The binder covered a surface built mostly of loops, where an exposed leucine, a tryptophan and nearby cysteines lay among charged side chains, many of them arginines, next to a stretch of the C-terminal tail. This surface belonged to a 2Fe-2S iron-sulfur cluster binding domain-containing protein from the Terrabacteria group, and the sequence used may be one domain of it. All structures and effects on binding described here were computed, and are plausible estimates rather than measurements.

Target sequence: MAPKAGNDRLYQVVFDLPGGARTIEIGGDEFLLDAARRAGIKLPSLCERGWCCTCAVKVLSGTIDQSASLRYYEEDRRAGFALICTGRPRSDLSLRPGAVEEMRAHRDTSHLPVPRGTRAPHITSLPEQPS

The starting design was a helical minibinder of 91 residues: DSYYFEQLIKLYDLSESILREVLRLMIRAYEETAEFYGKREVSRVLERVLFNFIRKHGLSKKEIKELEDFFVDVQEYLMKEGERRYGDRFQ

Here is the predicted structure of the unmutated complex.
Amino acid sequence: MAPKAGNDRLYQVVFDLPGGARTIEIGGDEFLLDAARRAGIKLPSLCERGWCCTCAVKVLSGTIDQSASLRYYEEDRRAGFALICTGRPRSDLSLRPGAVEEMRAHRDTSHLPVPRGTRAPHITSLPEQPS
Amino acid sequence: DSYYFEQLIKLYDLSESILREVLRLMIRAYEETAEFYGKREVSRVLERVLFNFIRKHGLSKKEIKELEDFFVDVQEYLMKEGERRYGDRFQ
């Protein structure tokens, strides 16, 4: 019998990182990003509300609950993307982080909303660092 | 900050007065929350500023898109500033 609220069913989650794969156990009620952070795996994040795509991963295998995400579409799931800041595991997972540009390209070609802060890079040379 | 935002405003095809008002509201919301709350809660407050502004103004779909993109750029700056200023305490 699996616990309902506070579901402690544990899933094996593999993060396919450039320095080597990291596997951790993550509960079904935990956000993937929060669990990775506690295990010392530093992953990109910004909004942590499931819309800006900064935390995007490619899902190599498994299923993820995205119901807490503000802007997550069925097309995203079918294309193999997940937003881990508000994603919770529903199976053992294998994930490739750092997929923000891939996910944004997918959103563009699918004519889905793309939150784009792309203009700021053209002005990131601010004078506050004169030395 | 001031230089960055002045340059950012010039990159969007939207009324300067609209961009400045949204920016002012976002900075105020950030300043009132970032010392005490984490990244997720501060993001929620910033999002409410944007959504309330859109709800109260008769903006076209194009204008809303411009404003949403501007919001993302400002949010990115503020979140990075929160990380820099408060470190791990930016809960």

Trial 1 changed Leu11 to Glu in the binder's first helix. The leucine lay against target Arg119 and Ile123, and its backbone formed a hydrogen bond to Arg119. The variant's predicted binding roughly paralleled that of the starting design, which was retained. Glu11 kept both interactions with Arg119 and traded Ile123 for a hydrogen bond to target His122, while binder Asp73 lost its bond to the backbone of target Ala120. The gains and losses may have cancelled.

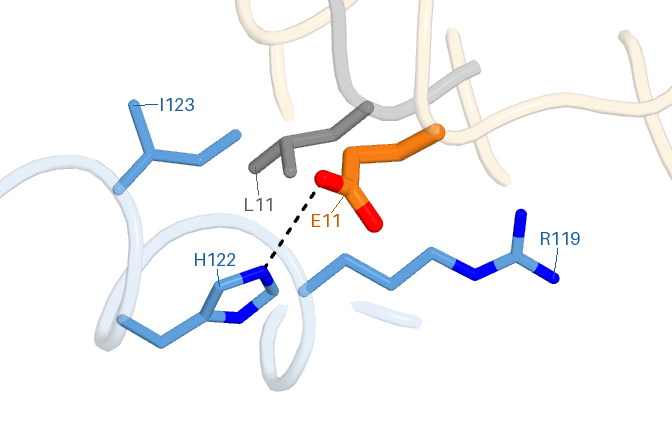
Leu11 to Glu, with the old side chain in gray, the new one in orange, and target Arg119, His122 and Ile123 in blue. Each close-up shows one of several predicted models, with close polar atoms joined by dashes; a bond that most other predictions lack is treated as absent in the text.

Trial 2 changed Val72 to Ile in the binder's fourth helix, where the valine nestled among target Trp51, Pro115, Arg116 and Gly117. All told, the variant was predicted to bind more weakly, and valine stayed. The edited binder could not be placed reliably on the target. Isoleucine is only one methylene larger, which suggested that this site had little room to spare.

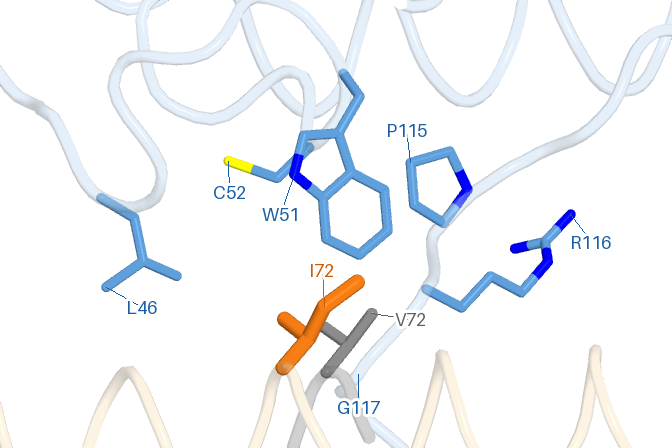
Val72 to Ile, near target Trp51, Pro115, Arg116 and Gly117.

Trial 3 changed Lys65 to His, also in the fourth helix, at a position with no consistent target contact. Introducing histidine lowered the binder's predicted affinity, and the edit was dropped. No dependable arrangement of the complex emerged, and the lysine's contacts at this stage did not explain the loss.

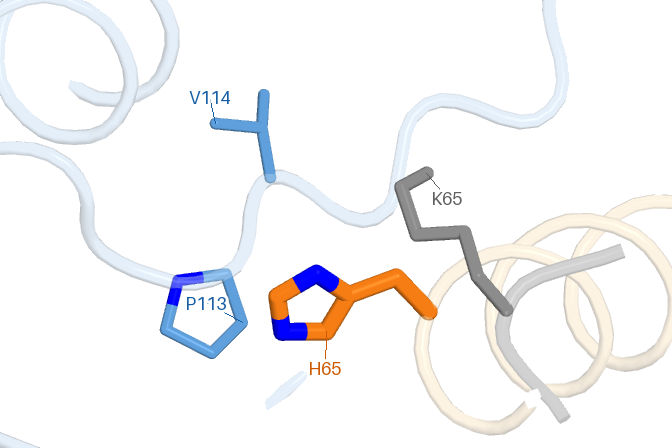
Lys65 to His, beside target Pro113 and Val114.

Trial 4 changed Glu47 to Tyr in the binder's third helix. The glutamate rested against target Arg49, formed a salt bridge with it and was hydrogen-bonded to target Trp51. Grafting tyrosine onto the starting design improved its modelled grip, making this the best design so far. Tyr47 lay against target Cys47, Arg49 and Trp51, and binder Gln75 came into contact with target Leu46. A broad ring probably covered the flat arginine and tryptophan side chains well enough to outweigh the lost polar bonds, for which water competes at a protein surface.

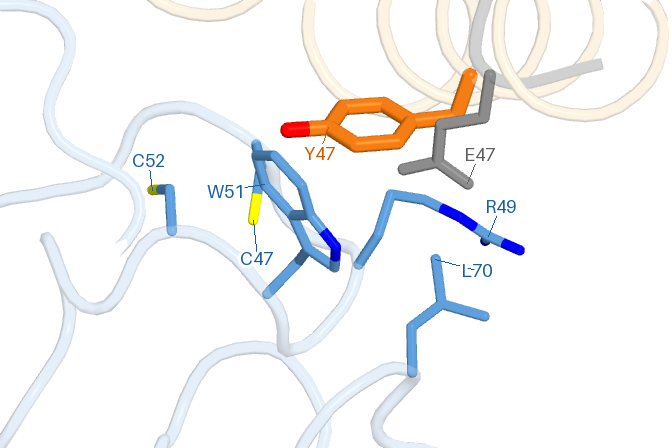
Glu47 to Tyr, with target Cys47, Arg49 and Trp51.

Trial 5 changed Ser43 to Leu, one helical turn from the new tyrosine. The serine touched target Cys47 and formed a hydrogen bond to its backbone. The binder with leucine was expected to bind far less avidly than the best design so far, so serine was kept. The variant's position on the target was uncertain. Leucine has no hydroxyl to make that bond and was probably too bulky for so close an approach to the target's main chain.

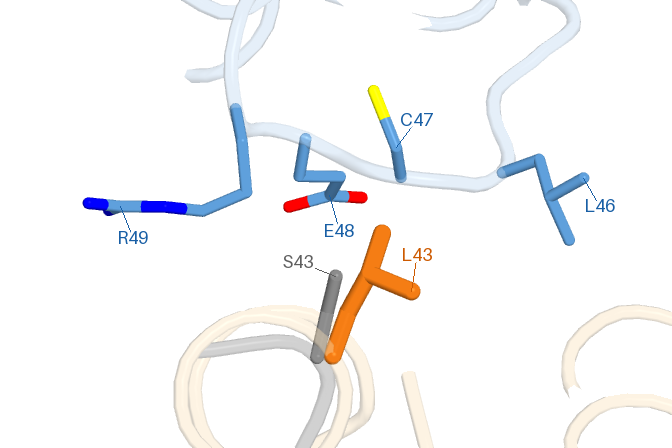
Ser43 to Leu, overlaid on the earlier design's pose, with target Leu46, Cys47, Glu48 and Arg49.

Trial 6 changed Asp69 to Asn in the fourth helix. The aspartate contacted target Arg116 and formed a salt bridge with target Arg119. The variant's computed binding about matched that of the best design so far, and the edit was not adopted. Asn69 lacked the salt bridge but stayed against Arg116 and bonded to its backbone, while binder Lys39 no longer rested on target Leu46. The new hydrogen bond may have compensated for the missing charge pair.

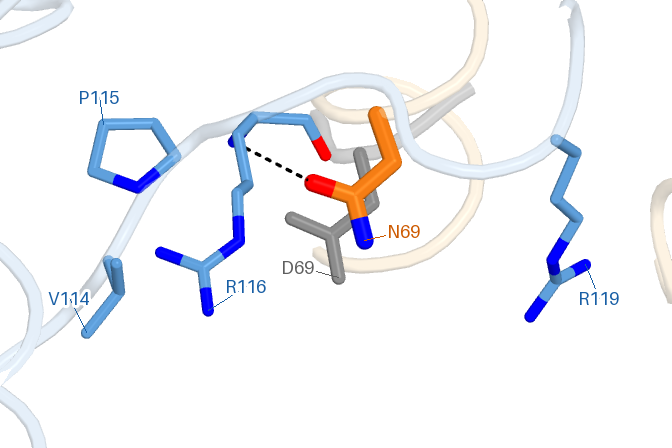
Asp69 to Asn, with target Val114, Pro115, Arg116 and Arg119.

Trial 7 changed binder Ser43 to Phe, again replacing the side chain that bonded to the backbone of target Cys47. Overall, the variant was predicted to bind much more weakly, and it was discarded. As with leucine, no trustworthy complex was obtained. The similar effects of an aliphatic and an aromatic residue pointed to a need for small size, a hydroxyl, or both.

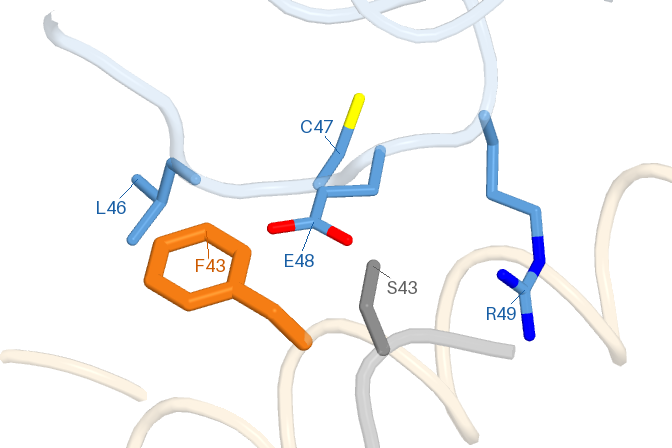
Ser43 to Phe, beside the target loop from Leu46 to Arg49.

Trial 8 combined three binder edits: Leu8 to Phe in the first helix, Asp13 to Gln in the following loop, and Glu68 to Met in the fourth helix. Leu8 grazed target Ala120 and Ile123, and Asp13 only just reached target Arg119. Glu68 lay against target Trp51 and formed a salt bridge with target Arg71. Introducing the three edits sharply lowered predicted affinity, and none was carried forward. The variant had no well-defined placement. Removal of the Glu68 salt bridge was a plausible cause, but the effects of the edits could not be separated.

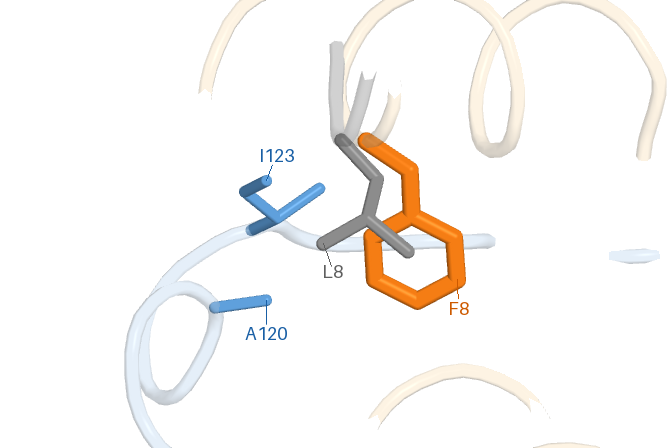
Leu8 to Phe, overlaid on the earlier design's pose, with target Ala120 and Ile123.

Trial 9 changed Arg40 to Leu in the third helix. The arginine formed salt bridges with target Asp34 and Glu48, bonded to the backbones of target Glu48 and Cys85, and leaned on Phe31 and Glu48, although it also sat near the like charge of target Arg37. Grafting leucine onto the best design so far greatly loosened its modelled grip, and arginine was retained. New contacts could not be assigned with confidence. A shorter, nonpolar side chain can supply neither salt bridges nor hydrogen bonds, and their loss presumably outweighed any relief of repulsion.

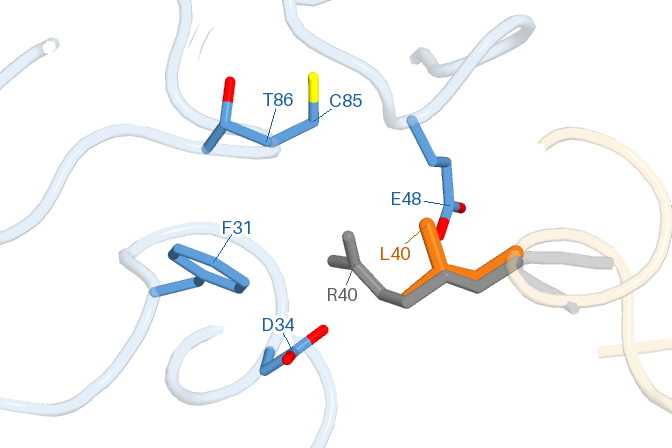
Arg40 to Leu, overlaid on the earlier design's pose, with target Phe31, Asp34, Glu48 and Cys85.

Trial 10 changed Gln75 to Gly in the fourth helix, where the glutamine rested on target Leu46. The binder with glycine was expected to bind more avidly, and it became the best design so far. Gly75 scarcely brushed Leu46, but the binder shifted on the target. Binder Lys39 exchanged a hydrogen bond to the backbone of target Ser45 for one to that of Leu43, and moved away from the positive charge of target Arg37. Binder Ser43 gained a bond to the backbone of target Leu46 and a contact with Glu48, while binder Gln7 left target Ile123. Glycine usually destabilizes a helix, but removing the side chain may have let the binder settle more favorably around Leu46.

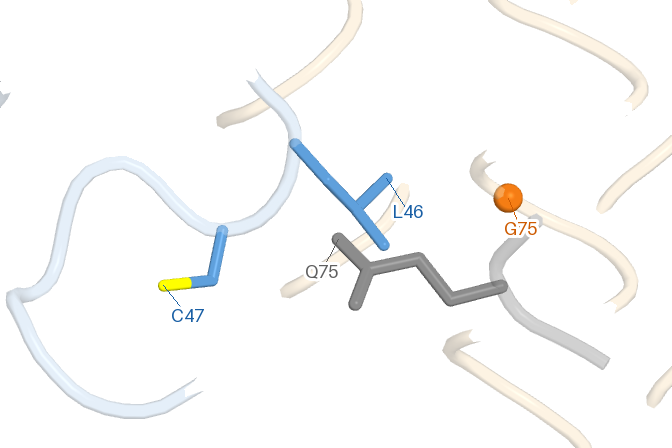
Gln75 to Gly, with target Leu46 and Cys47.

Trial 11 combined Asp13 to His, Phe71 to Tyr and Gln91 to Asn in the binder. The loop residue Asp13 had no persistent target contact, Phe71 in the fourth helix lay against target Leu46 and Trp51, and the backbone of the terminal Gln91 bonded to target Arg37. In predicted binding, the variant outperformed the best design so far, and all three edits were carried forward. His13 likewise had no lasting partner, Tyr71 added target Cys47 to the ring's contacts, and Asn91 rested on target Lys42. Either new contact could have helped, but this trial alone could not apportion the gain.

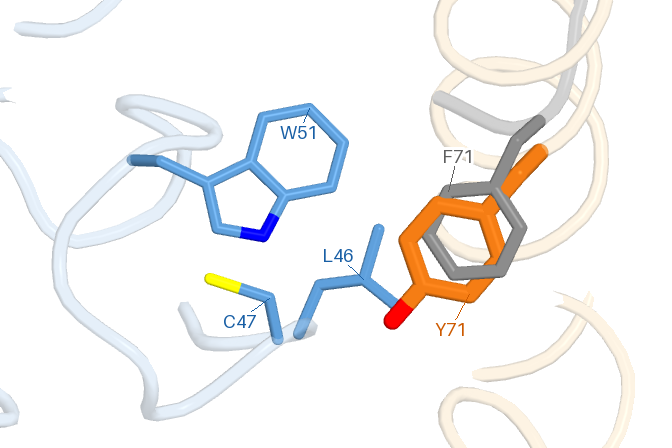
Phe71 to Tyr, with target Leu46, Cys47 and Trp51.

Trial 12 changed binder Tyr71 to Phe while keeping His13 and Asn91. The tyrosine touched target Leu46, Cys47 and Trp51. All told, the variant was predicted to bind far more weakly, and tyrosine stayed. The complex could no longer be modelled with confidence. This isolated the hydroxyl as important in this sequence, although no hydrogen bond was identified for it and earlier designs had accommodated phenylalanine.

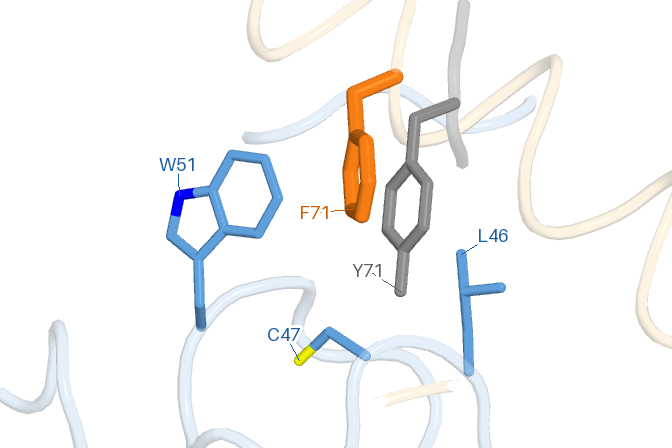
Tyr71 to Phe, with target Leu46, Cys47 and Trp51.

Trial 13 changed binder Lys65 to Ile. By now the lysine formed a hydrogen bond to the backbone of target Val114. Introducing isoleucine lowered the computed affinity, and the edit was set aside. Ile65 made no sustained contact with the target. The lost bond may have contributed, but histidine had also been unfavorable before that bond appeared, so lysine's charge or its suitability for a helix may have mattered too.

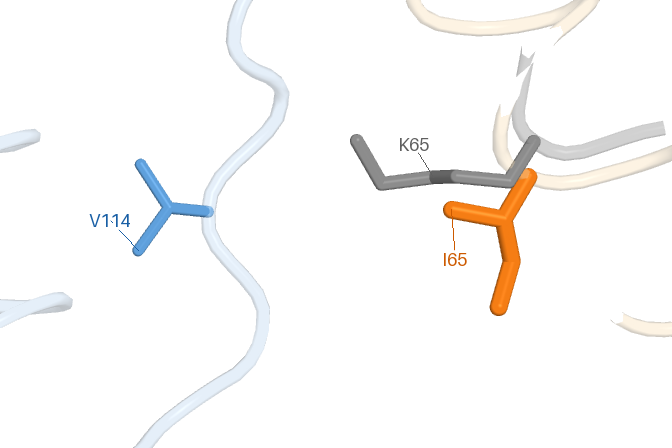
Lys65 to Ile, beside target Val114.

Trial 14 changed Asp73 to Glu in the fourth helix, where the aspartate touched target Ala120. Grafting this edit onto the best design so far improved its predicted grip, and the variant took its place. Glu73 lay along target Arg116 and formed salt bridges with both Arg116 and Arg119, while binder Tyr71 lost contact with target Cys47. The extra methylene probably brought the same negative charge within reach of the two arginines.

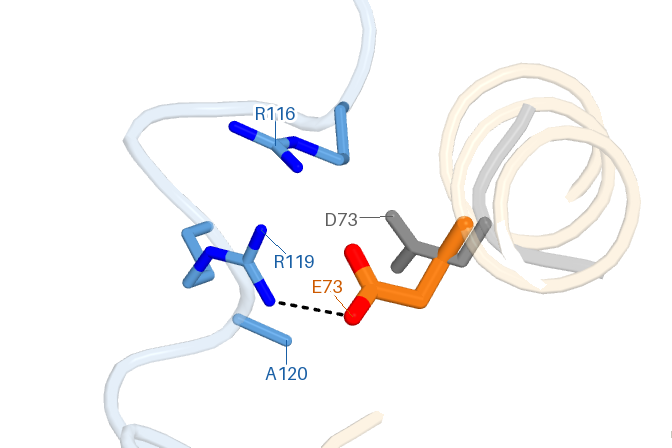
Asp73 to Glu, with target Arg116, Arg119 and Ala120.

Trial 15 changed Leu11 to Lys in the first helix, where the leucine now contacted only target Ile123. The binder with lysine was expected to bind about as avidly as the best design so far, which remained unchanged. Lys11 made just a glancing contact with target Arg116. Since side chains of either charge had been tolerated here, the leucine's contact with Ile123 seemed to contribute little.

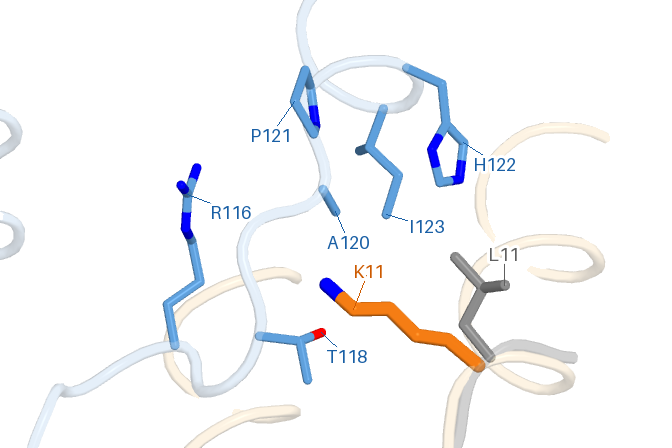
Leu11 to Lys, with target Arg116, His122 and Ile123.

Trial 16 changed binder Tyr47 to Glu, restoring the starting residue where the ring lay against target Arg49 and Trp51. The variant's predicted binding fell far short of that of the best design so far, and tyrosine was kept. Glu47 recovered its salt bridge with Arg49 and its hydrogen bond to Trp51, and the binder shifted position. Together with trial 4, this suggested that aromatic coverage suited the patch better than charge pairing and may have helped to orient the binder.

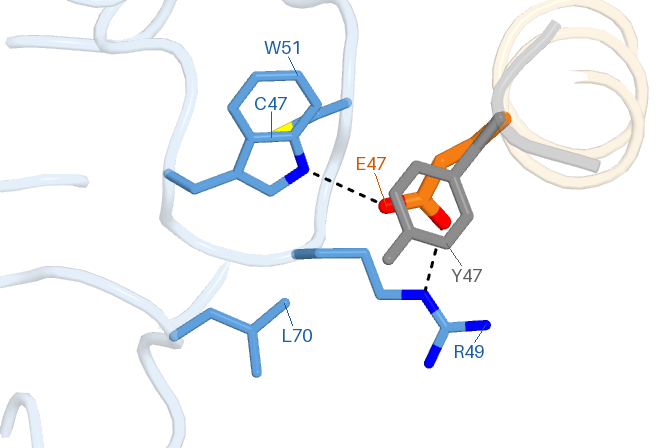
Tyr47 to Glu, with target Cys47, Arg49, Trp51 and Leu70.

Trial 17 changed binder Tyr71 to Phe in the design carrying Glu73, where the tyrosine touched target Leu46 and Trp51 but no longer Cys47. Overall, the variant was computed to bind much more weakly, and the edit was rejected. No reliable bound arrangement was found. The preference for tyrosine had thus outlasted the Cys47 contact, and the remaining contacts did not explain the value of the hydroxyl.

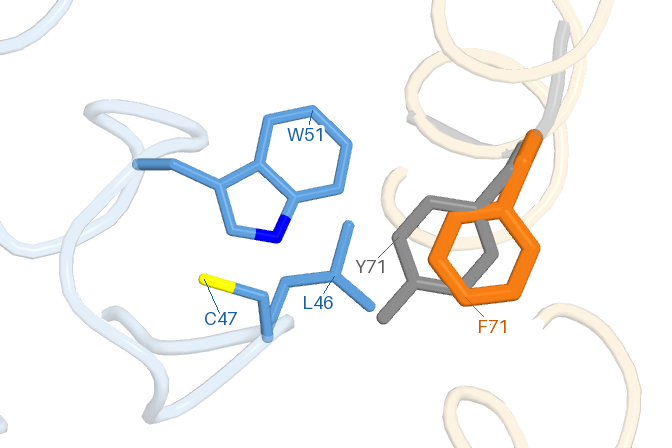
Tyr71 to Phe, overlaid on the earlier design's pose, with target Leu46, Cys47 and Trp51.

The best design overall came from trial 14. It carried Asp13 to His, Glu47 to Tyr, Phe71 to Tyr, Asp73 to Glu, Gln75 to Gly and Gln91 to Asn. It was predicted to bind far better than the starting design, and its interface was modelled with confidence.

Final sequence: DSYYFEQLIKLYHLSESILREVLRLMIRAYEETAEFYGKREVSRVLYRVLFNFIRKHGLSKKEIKELEDFYVEVGEYLMKEGERRYGDRFN

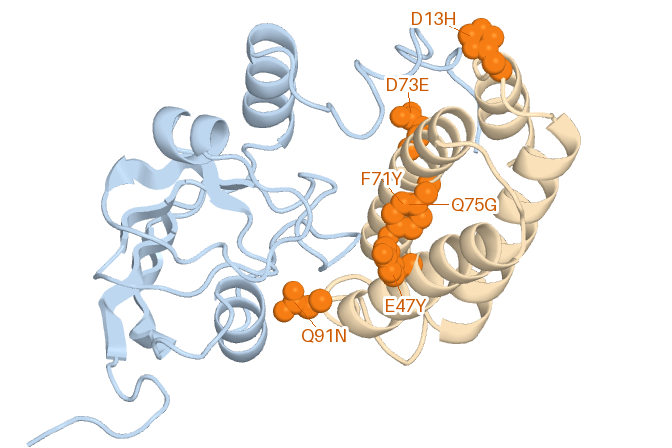
The whole final complex, with the target in pale blue, the binder in pale orange, and side chains that differ from the start as orange spheres.

The predictions favored a binder whose third and fourth helices covered target Leu46, Arg49 and Trp51. Tyrosine was preferred over glutamate at binder position 47 and over phenylalanine at position 71. Binder Leu50, Val72 and Met79 completed the nonpolar surface, although positions 50 and 79 were never varied. Close to the target, compact residues were favored: serine at 43 to bond with the loop backbone, valine at 72 and glycine at 75.

Around this center, the predictions favored complementary charges with enough reach, namely binder Arg40 facing target Asp34 and binder Glu73 facing target Arg116 and Arg119. Lysine was preferred at position 65, near the backbone of target Val114. Further salt bridges, none tested alone, joined binder Glu68 to target Arg71, binder Glu76 to target Arg104 and Arg116, and binder Asp88 to target Lys42. Binder position 11 accepted either charge, and position 69 accepted a neutral amide. The changes to avoid, as modelled, were bulky nonpolar residues at 43, leucine at 40, isoleucine at 72, histidine or isoleucine at 65, and reversion of the tyrosine at either 47 or 71.